Student: The target is ribonuclease P protein component 1 from a Candidatus Woesearchaeota archaeon: MVSNKEVLKQELIGLSVKIIEAQNQSLKGLNGKIIDETKHTFVVLVNNNNKTIIKKGCVFQFKIKEKTFNVDGVLLEKRPEERIKIK

The starting nanobody, numbered sequentially along its chain, is: QVQLVESGGGLVQAGDSLRLSCAASGRTLSLHPMGWFRQALGKEREFVAVIIGSEARTYYTDSVKGRFTISRDNAKNTVYLQMNSLKPEDTAVYYCARALIYTYDELGYVDTYNYWGQGTQVTVSS

Structure prediction before any mutation:
């Protein structure tokens, strides 16, 4: 039950991510590896290209161990060190 | 900010129909899971139905299958619960909810949902 909240505490750099919904439709379906993160953005490596993705306005899909989590980017709008601490 | 406002509750007799509406105000993606829960007096809040994603997949608790239908109008940012063949055991406060973080197998749990409406009373007399 509380496993969804554990995603918000987890280090996200190094994880694969898919954008399953987005206000900017050109981002929908984008799939890659998170290589950097700020308060408001991810940098995602897609086919050897870095793409900066604004968290707000996207729903991100993460695979963590055996589970797939769908997360609105607004819940991730913290610096990574701040996000780990608040939960 | 997401605000959810339910409407359409009331007092009806067994066998009647009601349609509940849940209007979402605020600026969120319209394709998040939207669910209906209910709470009868002295009981825990329980799952009724959910509508998910761009394909509008739906799931229902067993006791309402074939009687209740969840639907969505994305242009109005509104989710509906059509309740047919109402029974006295359907008497409850009905709540609309939205999940911002979820796995598909946990959409029946109260703790999965981040935003809740205030509820609308449905009373079904025998």
């Amino acid at each position: 039950m509380v496993s969804n909240k554990e995603v918000l505490k987890q280090e996200l750099i190094g994880l694969s991510v898919k954008i399953i919904e987005a206000q900017n439709q050109s981002l929908k379906g984008l799939n890659g590896k998170i290589i950097d993160e700020t308060k408001h953005t991810f940098v995602v490596l897609v086919n050897n290209n870095n793409k900066t993705i604004i968290k707000k306005g996207c729903v991100f899909q993460f695979k963590i161990k055996e589970k797939t989590f769908n997360v609105d980017g607004v819940l991730l709008e913290k610096r990574p060190e701040e996000r780990i601490k608040i939960k | 900010q997401v605000q959810l406002v339910e409407s359409g509750g009331g007092l009806v007799q067994a066998g009647d129909s009601l349609r509940l509406s849940c209007a979402a105000s605020g600026r969120t993606l319209s394709l998040h899971p939207m669910g209906w829960f209910r709470q009868a007096l002295g009981k825990e809040r329980e799952f009724v139905a959910v509508i998910i994603g761009s394909e509008a997949r739906t799931y229902y608790t067993d006791s309402v299958k074939g009687r209740f239908t969840i639907s969505r109008d994305n242009a109005k940012n509104t989710v509906y619960l059509q309740m047919n063949s109402l029974k006295p055991e359907d008497t409850a406060v009905y709540y609309c909810a939205r999940a911002l973080i979820y796995t598909y197998d946990e959409l029946g749990y109260v703790d999965t949902y981040n935003y809740w409406g205030q509820g609308t009373q449905v009373t079904v007399s025998s």

All structures and binding changes here are computed, and none has been confirmed by measurement.

Suppose I say that Ser30→Tyr in CDR1 with Leu100→Arg in CDR3 would impair recognition of the target. True?

Tutor: Not true; predicted recognition improves. Ser30 had no steady contact, whereas Tyr30 brushes target Glu21, Ala22, Gln23 and Gln25. Arg100 keeps leucine's backbone hydrogen bond to target Asp72 and its packing against Asp72 and Leu75, and adds a salt bridge to Asp72. Either swap could be responsible, and both enter the running best.

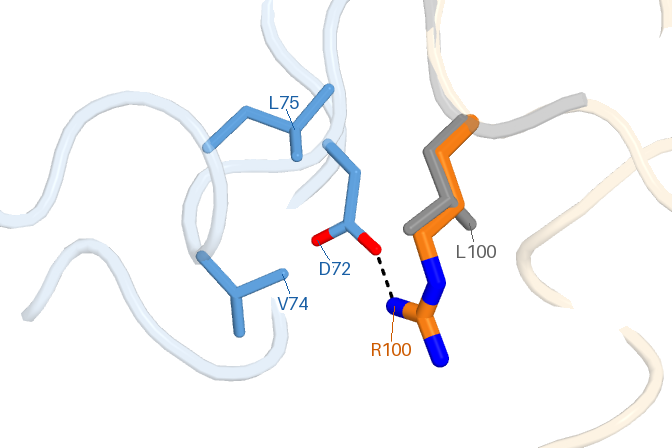
Leu100→Arg beside target Asp72, Val74 and Leu75, with the old side chain gray, the new one orange and target residues blue. Dashes in these pictures mark polar contacts in a single prediction; the text goes by what most predictions agree on, which may be fewer bonds.

Student: Assess whether His32→Tyr in CDR1 with Arg100→Leu damages binding.

Tutor: It does; predicted binding suffers badly. Tyr32 still rests against target Asp72 but lacks histidine's hydrogen bond, and Leu100 gives up the salt bridge. That acidic residue loses two polar partners at once, which may explain the drop.

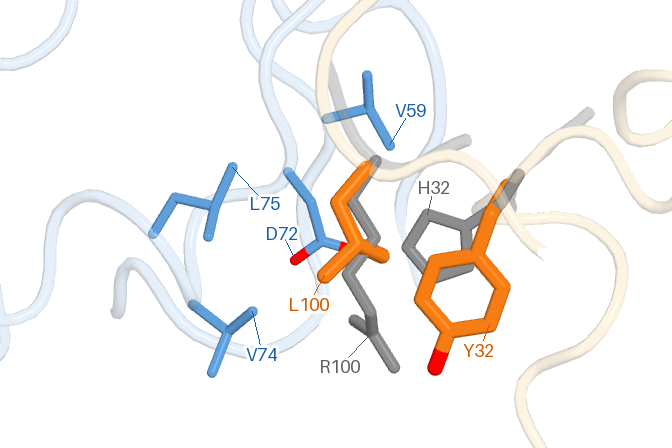
His32→Tyr and Arg100→Leu with target Val59, Asp72, Val74 and Leu75.

Student: With Pro33→Ala in CDR1 and Tyr109→Asn in CDR3, does the mutant hold on as well as the running best?

Tutor: Yes, and it is predicted to hold even better. Neither position touches the target steadily, before or after, so the effect may come through loop shape. Elsewhere, binder Tyr104 gains a hydrogen bond to target Asn70, and binder Leu31 trades target Ala22 for Val59. Both swaps are carried forward.

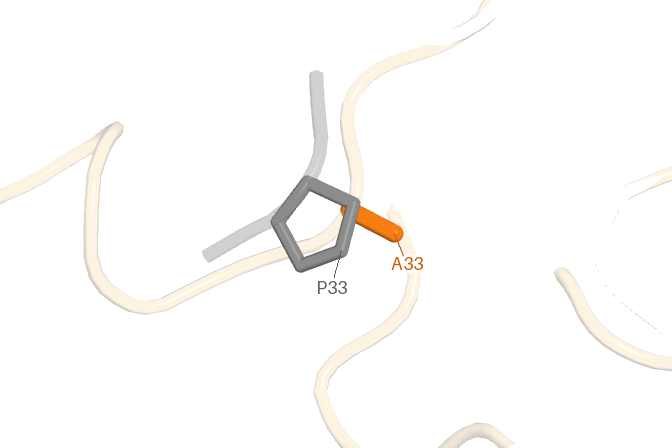
Pro33→Ala, with no target residue close enough to draw.

Student: Asp105→Glu in CDR3 would impair recognition. True?

Tutor: Not true; computed recognition stays steady. Asp105 only grazed target Lys67, and the longer glutamate finds no lasting partner. Binder Thr103 also slips off Lys67, at no apparent cost. The running best keeps Asp105.

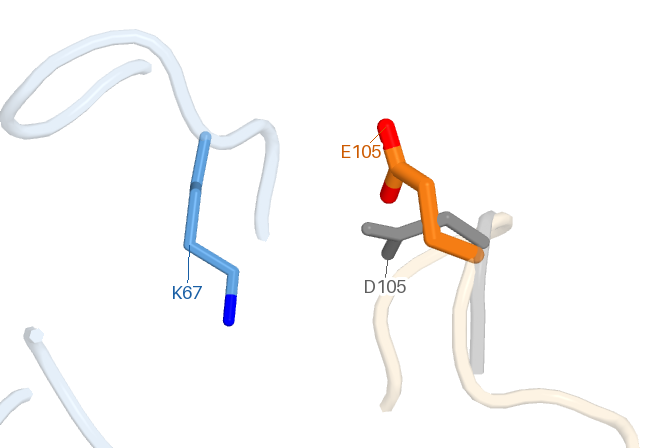
Asp105→Glu near target Lys67.

Student: Is His32→Tyr with Asp105→Gln damaging?

Tutor: It is; modelled binding falls sharply. Gln105 loses the faint contact with target Lys67, while Tyr32 loses the hydrogen bond to target Asp72 and hardly reaches it. Both mutants containing Tyr32 fare badly, which suggests the larger ring fits poorly, though each has a second swap.

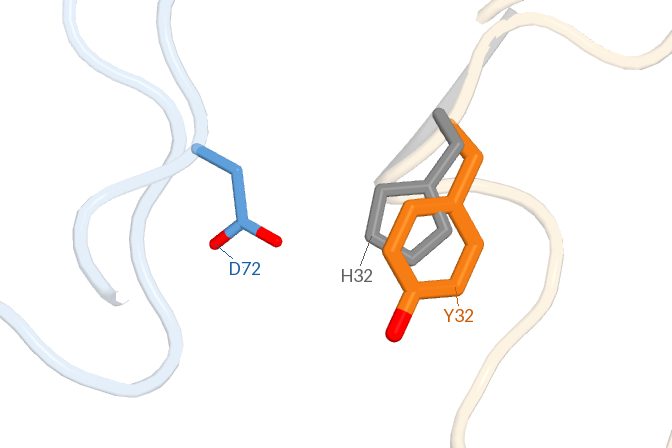
His32→Tyr beside target Asp72.

Student: Does the mutant with Arg100→His and Tyr102→Gln, both in CDR3, hold on as well?

Tutor: No, it is predicted to hold far less well. Arg100 and Tyr102 made backbone hydrogen bonds to target Asp72 and Asn70, pairing the loop with a target strand. The mutant has no reliable pose, so its contacts cannot be read or the blame divided.

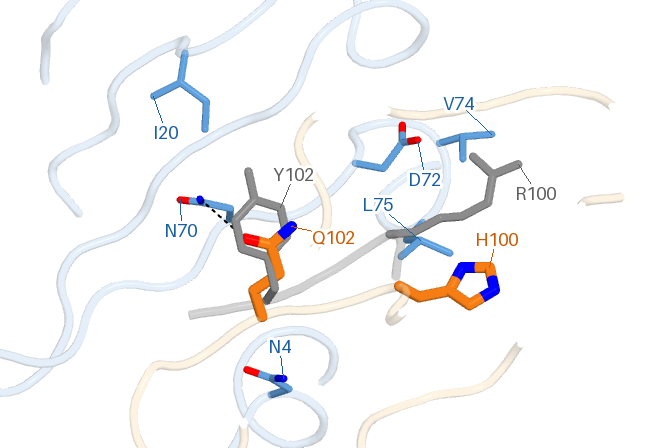
Arg100→His and Tyr102→Gln with target Asn70, Asp72, Val74 and Leu75.

Student: Leu31→Phe in CDR1 with Gly53→Ala in CDR2 would impair recognition. True?

Tutor: True, predicted recognition is severely impaired. Leu31 lay against target Glu21, Gly57 and Val59; phenylalanine leaves Gly57 and picks up Ala22 and Gln23. Ala53 loses glycine's light touch on Glu21, and binder Ser54 loses its backbone hydrogen bond to Glu21 and its bond to target Lys28. Added bulk at either position may displace CDR2.

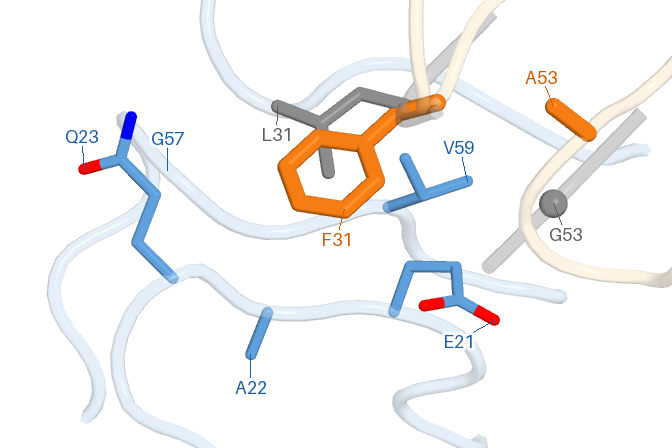
Leu31→Phe and Gly53→Ala with target Glu21, Ala22, Gln23, Gly57 and Val59.

Student: Assess whether Tyr102→Ile alone damages binding.

Tutor: It does, heavily, in the prediction. Tyrosine lay against target Asn70 while their backbones paired, and with isoleucine no dependable pose emerges. Isoleucine usually suits strands, so I infer that the site needs more than a hydrophobic, strand-friendly residue.

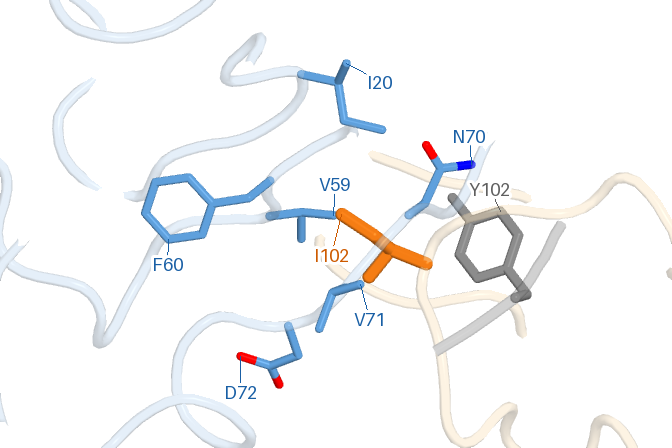
Tyr102→Ile laid onto the earlier design's pose, near target Ile20, Asn70, Val71 and Asp72.

Student: Does the mutant with Thr103→Ser and Tyr104→Arg in CDR3 keep its hold?

Tutor: No, its predicted hold is weaker. Thr103 packed against target Lys67, Thr68 and Phe69, but serine, a methyl group smaller, keeps only Lys67. Arg104 merely skims target Thr68 and Asn70, losing tyrosine's packing and hydrogen bond with Asn70. Binder Tyr102 gains a bond to Asn70, apparently too little to compensate.

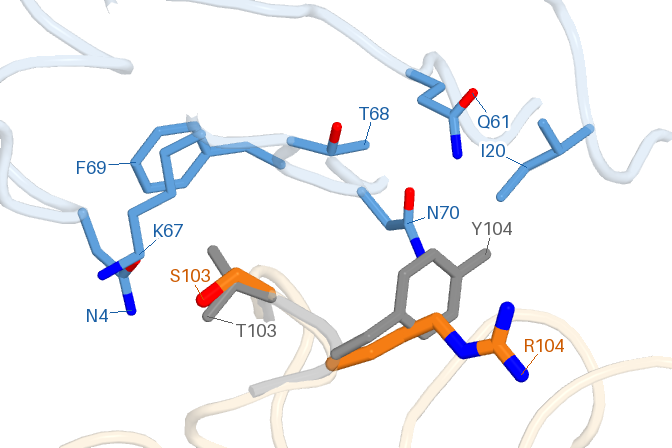
Thr103→Ser and Tyr104→Arg with target Lys67, Thr68, Phe69 and Asn70.

Student: Arg100→Leu by itself would impair recognition. True?

Tutor: Not true; predicted recognition is about the same. The salt bridge to target Asp72 and the contact with Val74 go, but the backbone bond and packing against Asp72 and Leu75 remain. The charge seems dispensable, which casts more suspicion on Tyr32 in their earlier pairing. Arg100 stays in the running best.

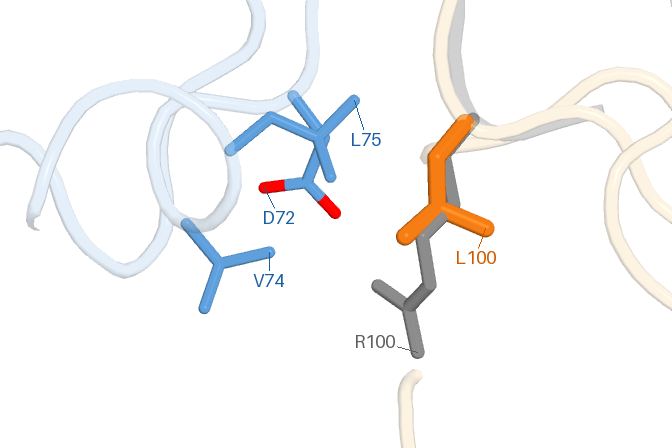
Arg100→Leu beside target Asp72, Val74 and Leu75.

Student: Do Ser54→Asn and Glu55→Gln in CDR2 damage binding?

Tutor: They do; computed binding suffers. Asn54 keeps the backbone bond to target Glu21 but loses serine's side-chain hydrogen bonds to Glu21 and Lys28. Position 55 only grazes Lys28 either way, though glutamine removes a negative charge near that lysine. Either loss could matter.

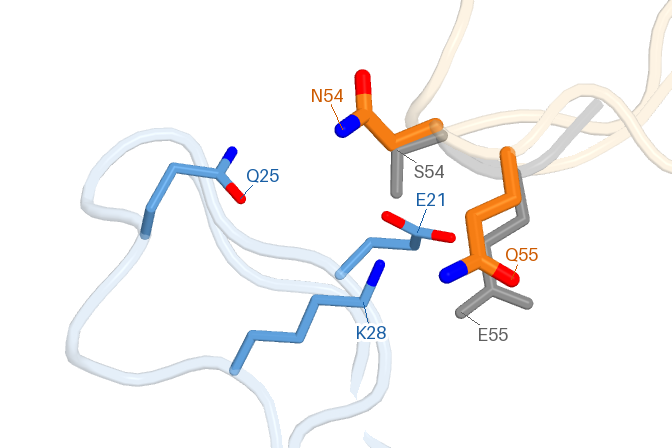
Ser54→Asn and Glu55→Gln with target Glu21, Gln25 and Lys28.

Student: Does the Ser54→Gln mutant hold on as well?

Tutor: Yes, just as well, by prediction. It also gives up serine's side-chain bonds and keeps the backbone bond to target Glu21, but it reaches target Gln25 for a new hydrogen bond that may compensate. The running best retains Ser54.

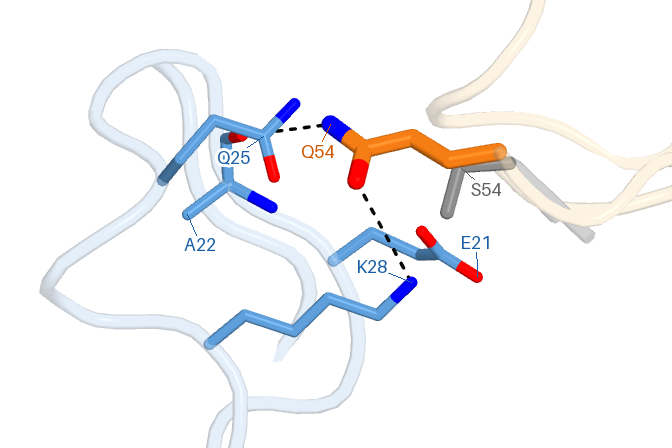
Ser54→Gln with target Glu21, Ala22, Gln25 and Lys28.

Student: Gly53→Ile would impair recognition. True?

Tutor: True, and the predicted loss is large. Isoleucine makes no steady contact where glycine brushed target Glu21, and neighboring Ser54 loses both its hydrogen bonds to Glu21. Binder Thr28 also leaves target Gln23. The loop probably needs glycine's small size or backbone freedom to present Ser54.

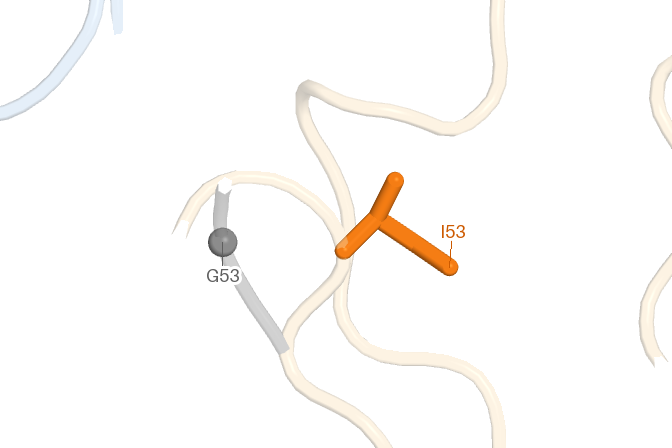
Gly53→Ile, with the old binder laid onto the new pose and no target residue close enough to draw.

Student: Assess whether Tyr30→Met with Tyr102→Phe damages binding.

Tutor: It does; predicted binding drops steeply. Met30 loses the light contacts with target Glu21, Ala22 and Gln23. Phe102 keeps the backbone pairing and packing with target Asn70, even adding a backbone bond, but binder Tyr104 loses its bond to Asn70 and binder Thr28 leaves Gln23. These changes don't clearly explain so large a fall.

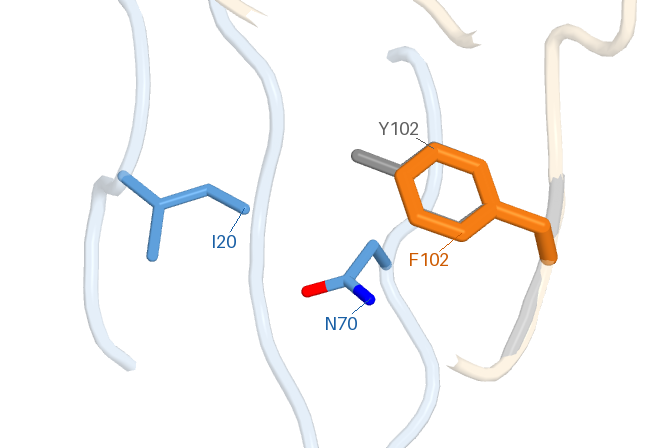
Tyr102→Phe near target Ile20 and Asn70.

Student: And with Gly53→Ser and Tyr102→Phe, is the hold as good?

Tutor: No, the modelled hold is far weaker. Phe102 again stays paired with target Asn70, while Ser53 loses the touch on target Glu21. Binder Thr28 and Arg100 come off target Gln23 and Val74, respectively. Losing Gly53 could suffice, so the cost of removing tyrosine's hydroxyl remains uncertain.

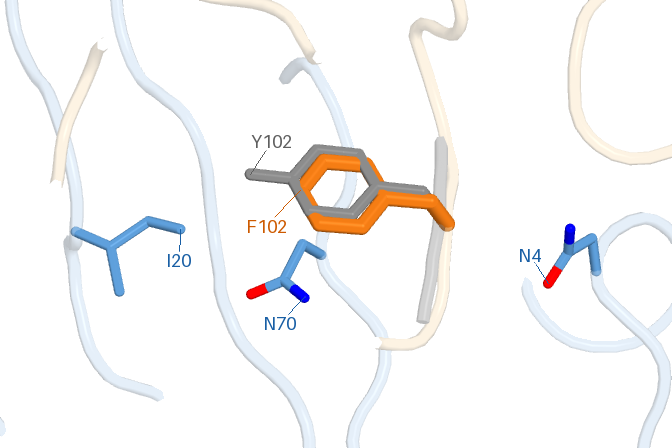
Tyr102→Phe with target Asn4, Ile20 and Asn70.

Student: His32→Asn would impair recognition. True?

Tutor: Not true; recognition is predicted to improve. Asparagine keeps the hydrogen bond to target Asp72 without histidine's packing against it. A compact donor may fit more comfortably here, which agrees with the poor showing of Tyr32. Asn32 joins the running best.

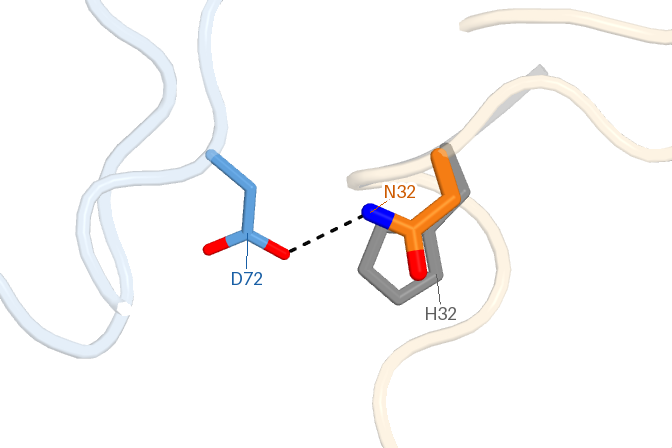
His32→Asn beside target Asp72.

Student: Does Tyr102→Gln on its own damage binding?

Tutor: It does; computed binding suffers greatly. The pairing with target Asn70 gives way to no trustworthy pose, even with Arg100 intact. A flexible polar chain apparently cannot stand in for the ring.

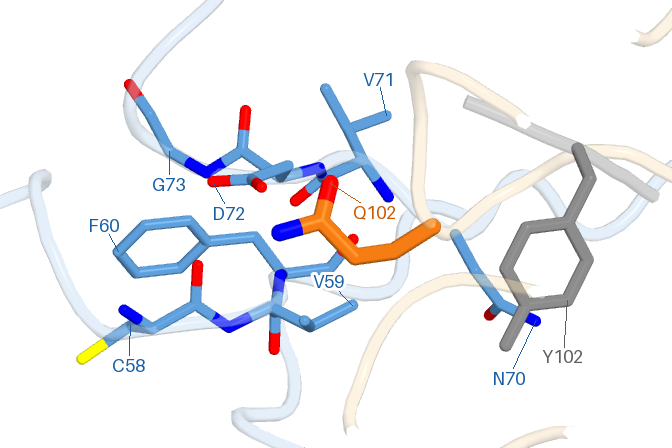
Tyr102→Gln laid onto the earlier design's pose, near target Val59, Asn70, Val71 and Asp72.

Student: Does the mutant with Tyr30→Ser and Arg100→Leu hold on as well?

Tutor: No, it is expected to hold less well. Ser30 brushes only target Glu21, giving up Ala22, Gln23 and Gln25, and Leu100 again loses the Asp72 salt bridge and Val74. New contacts, from binder Arg27 to Asp72 and binder Leu31 to Ala22 and Gln23, don't make up for it. Since Arg100→Leu alone was neutral, Tyr30 probably contributes, though that comparison predates Asn32.

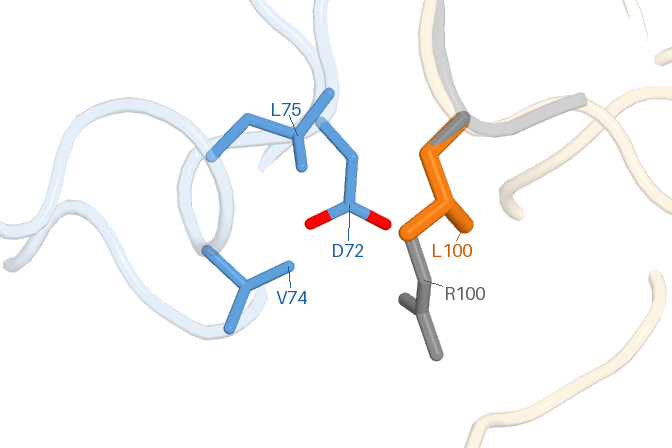
Arg100→Leu with target Asp72, Val74 and Leu75.

Student: Tyr102→Ser would impair recognition. True?

Tutor: True, predicted recognition is greatly impaired. Serine offers a hydroxyl but no ring to lie against target Asn70, and no convincing pose is found. Only tyrosine and phenylalanine have given a settled pose, suggesting that an aromatic ring supports the backbone pairing.

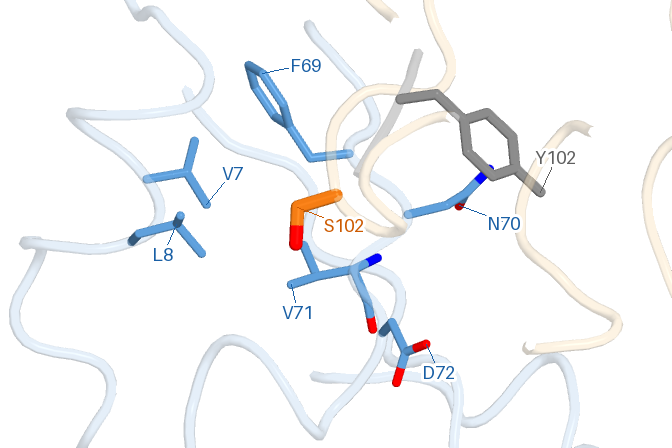
Tyr102→Ser laid onto the earlier design's pose, near target Phe69, Asn70, Val71 and Asp72.

Student: Which design comes out best overall?

Tutor: The one carrying Ser30→Tyr, His32→Asn, Pro33→Ala, Leu100→Arg and Tyr109→Asn. It is predicted to bind far better than the start, with a confidently modelled interface: QVQLVESGGGLVQAGDSLRLSCAASGRTLYLNAMGWFRQALGKEREFVAVIIGSEARTYYTDSVKGRFTISRDNAKNTVYLQMNSLKPEDTAVYYCARARIYTYDELGNVDTYNYWGQGTQVTVSS

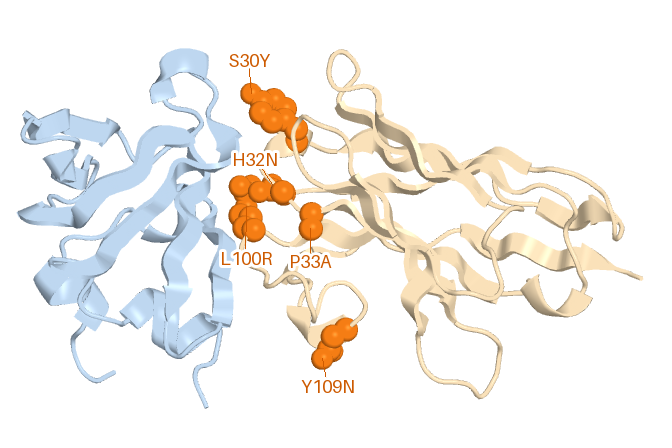
The final complex, with the target pale blue, the binder pale orange and the side chains that differ from the start as orange spheres.

Student: So what does this target want from a binder?

Tutor: The predictions favor a CDR3 that pairs with the target's strand, through backbone bonds from binder positions 100 and 102 to target Asp72 and Asn70. Position 102 wants tyrosine, while 100 accepts arginine or leucine. Between them, hydrophobic Ile101, never varied, packs against target Asn4, Val7, Leu8, Val71 and Leu75. Thr103 against target Lys67 and Phe69, and Tyr104 bonded to Asn70, are favored as a pair.

In CDR1, they favor a compact hydrogen-bond donor at 32 facing target Asp72, leucine at 31 against target Glu21, Gly57 and Val59, and probably tyrosine at 30. Ala33 and Asn109 seem to help indirectly as a pair. In CDR2, they favor glycine at 53 and serine or glutamine at 54, with its backbone bonded to target Glu21.

They argue against a nonaromatic residue at 102 or any replacement of Gly53, and, less certainly because those swaps came in pairs, against phenylalanine at 102 or 31 and tyrosine at 32.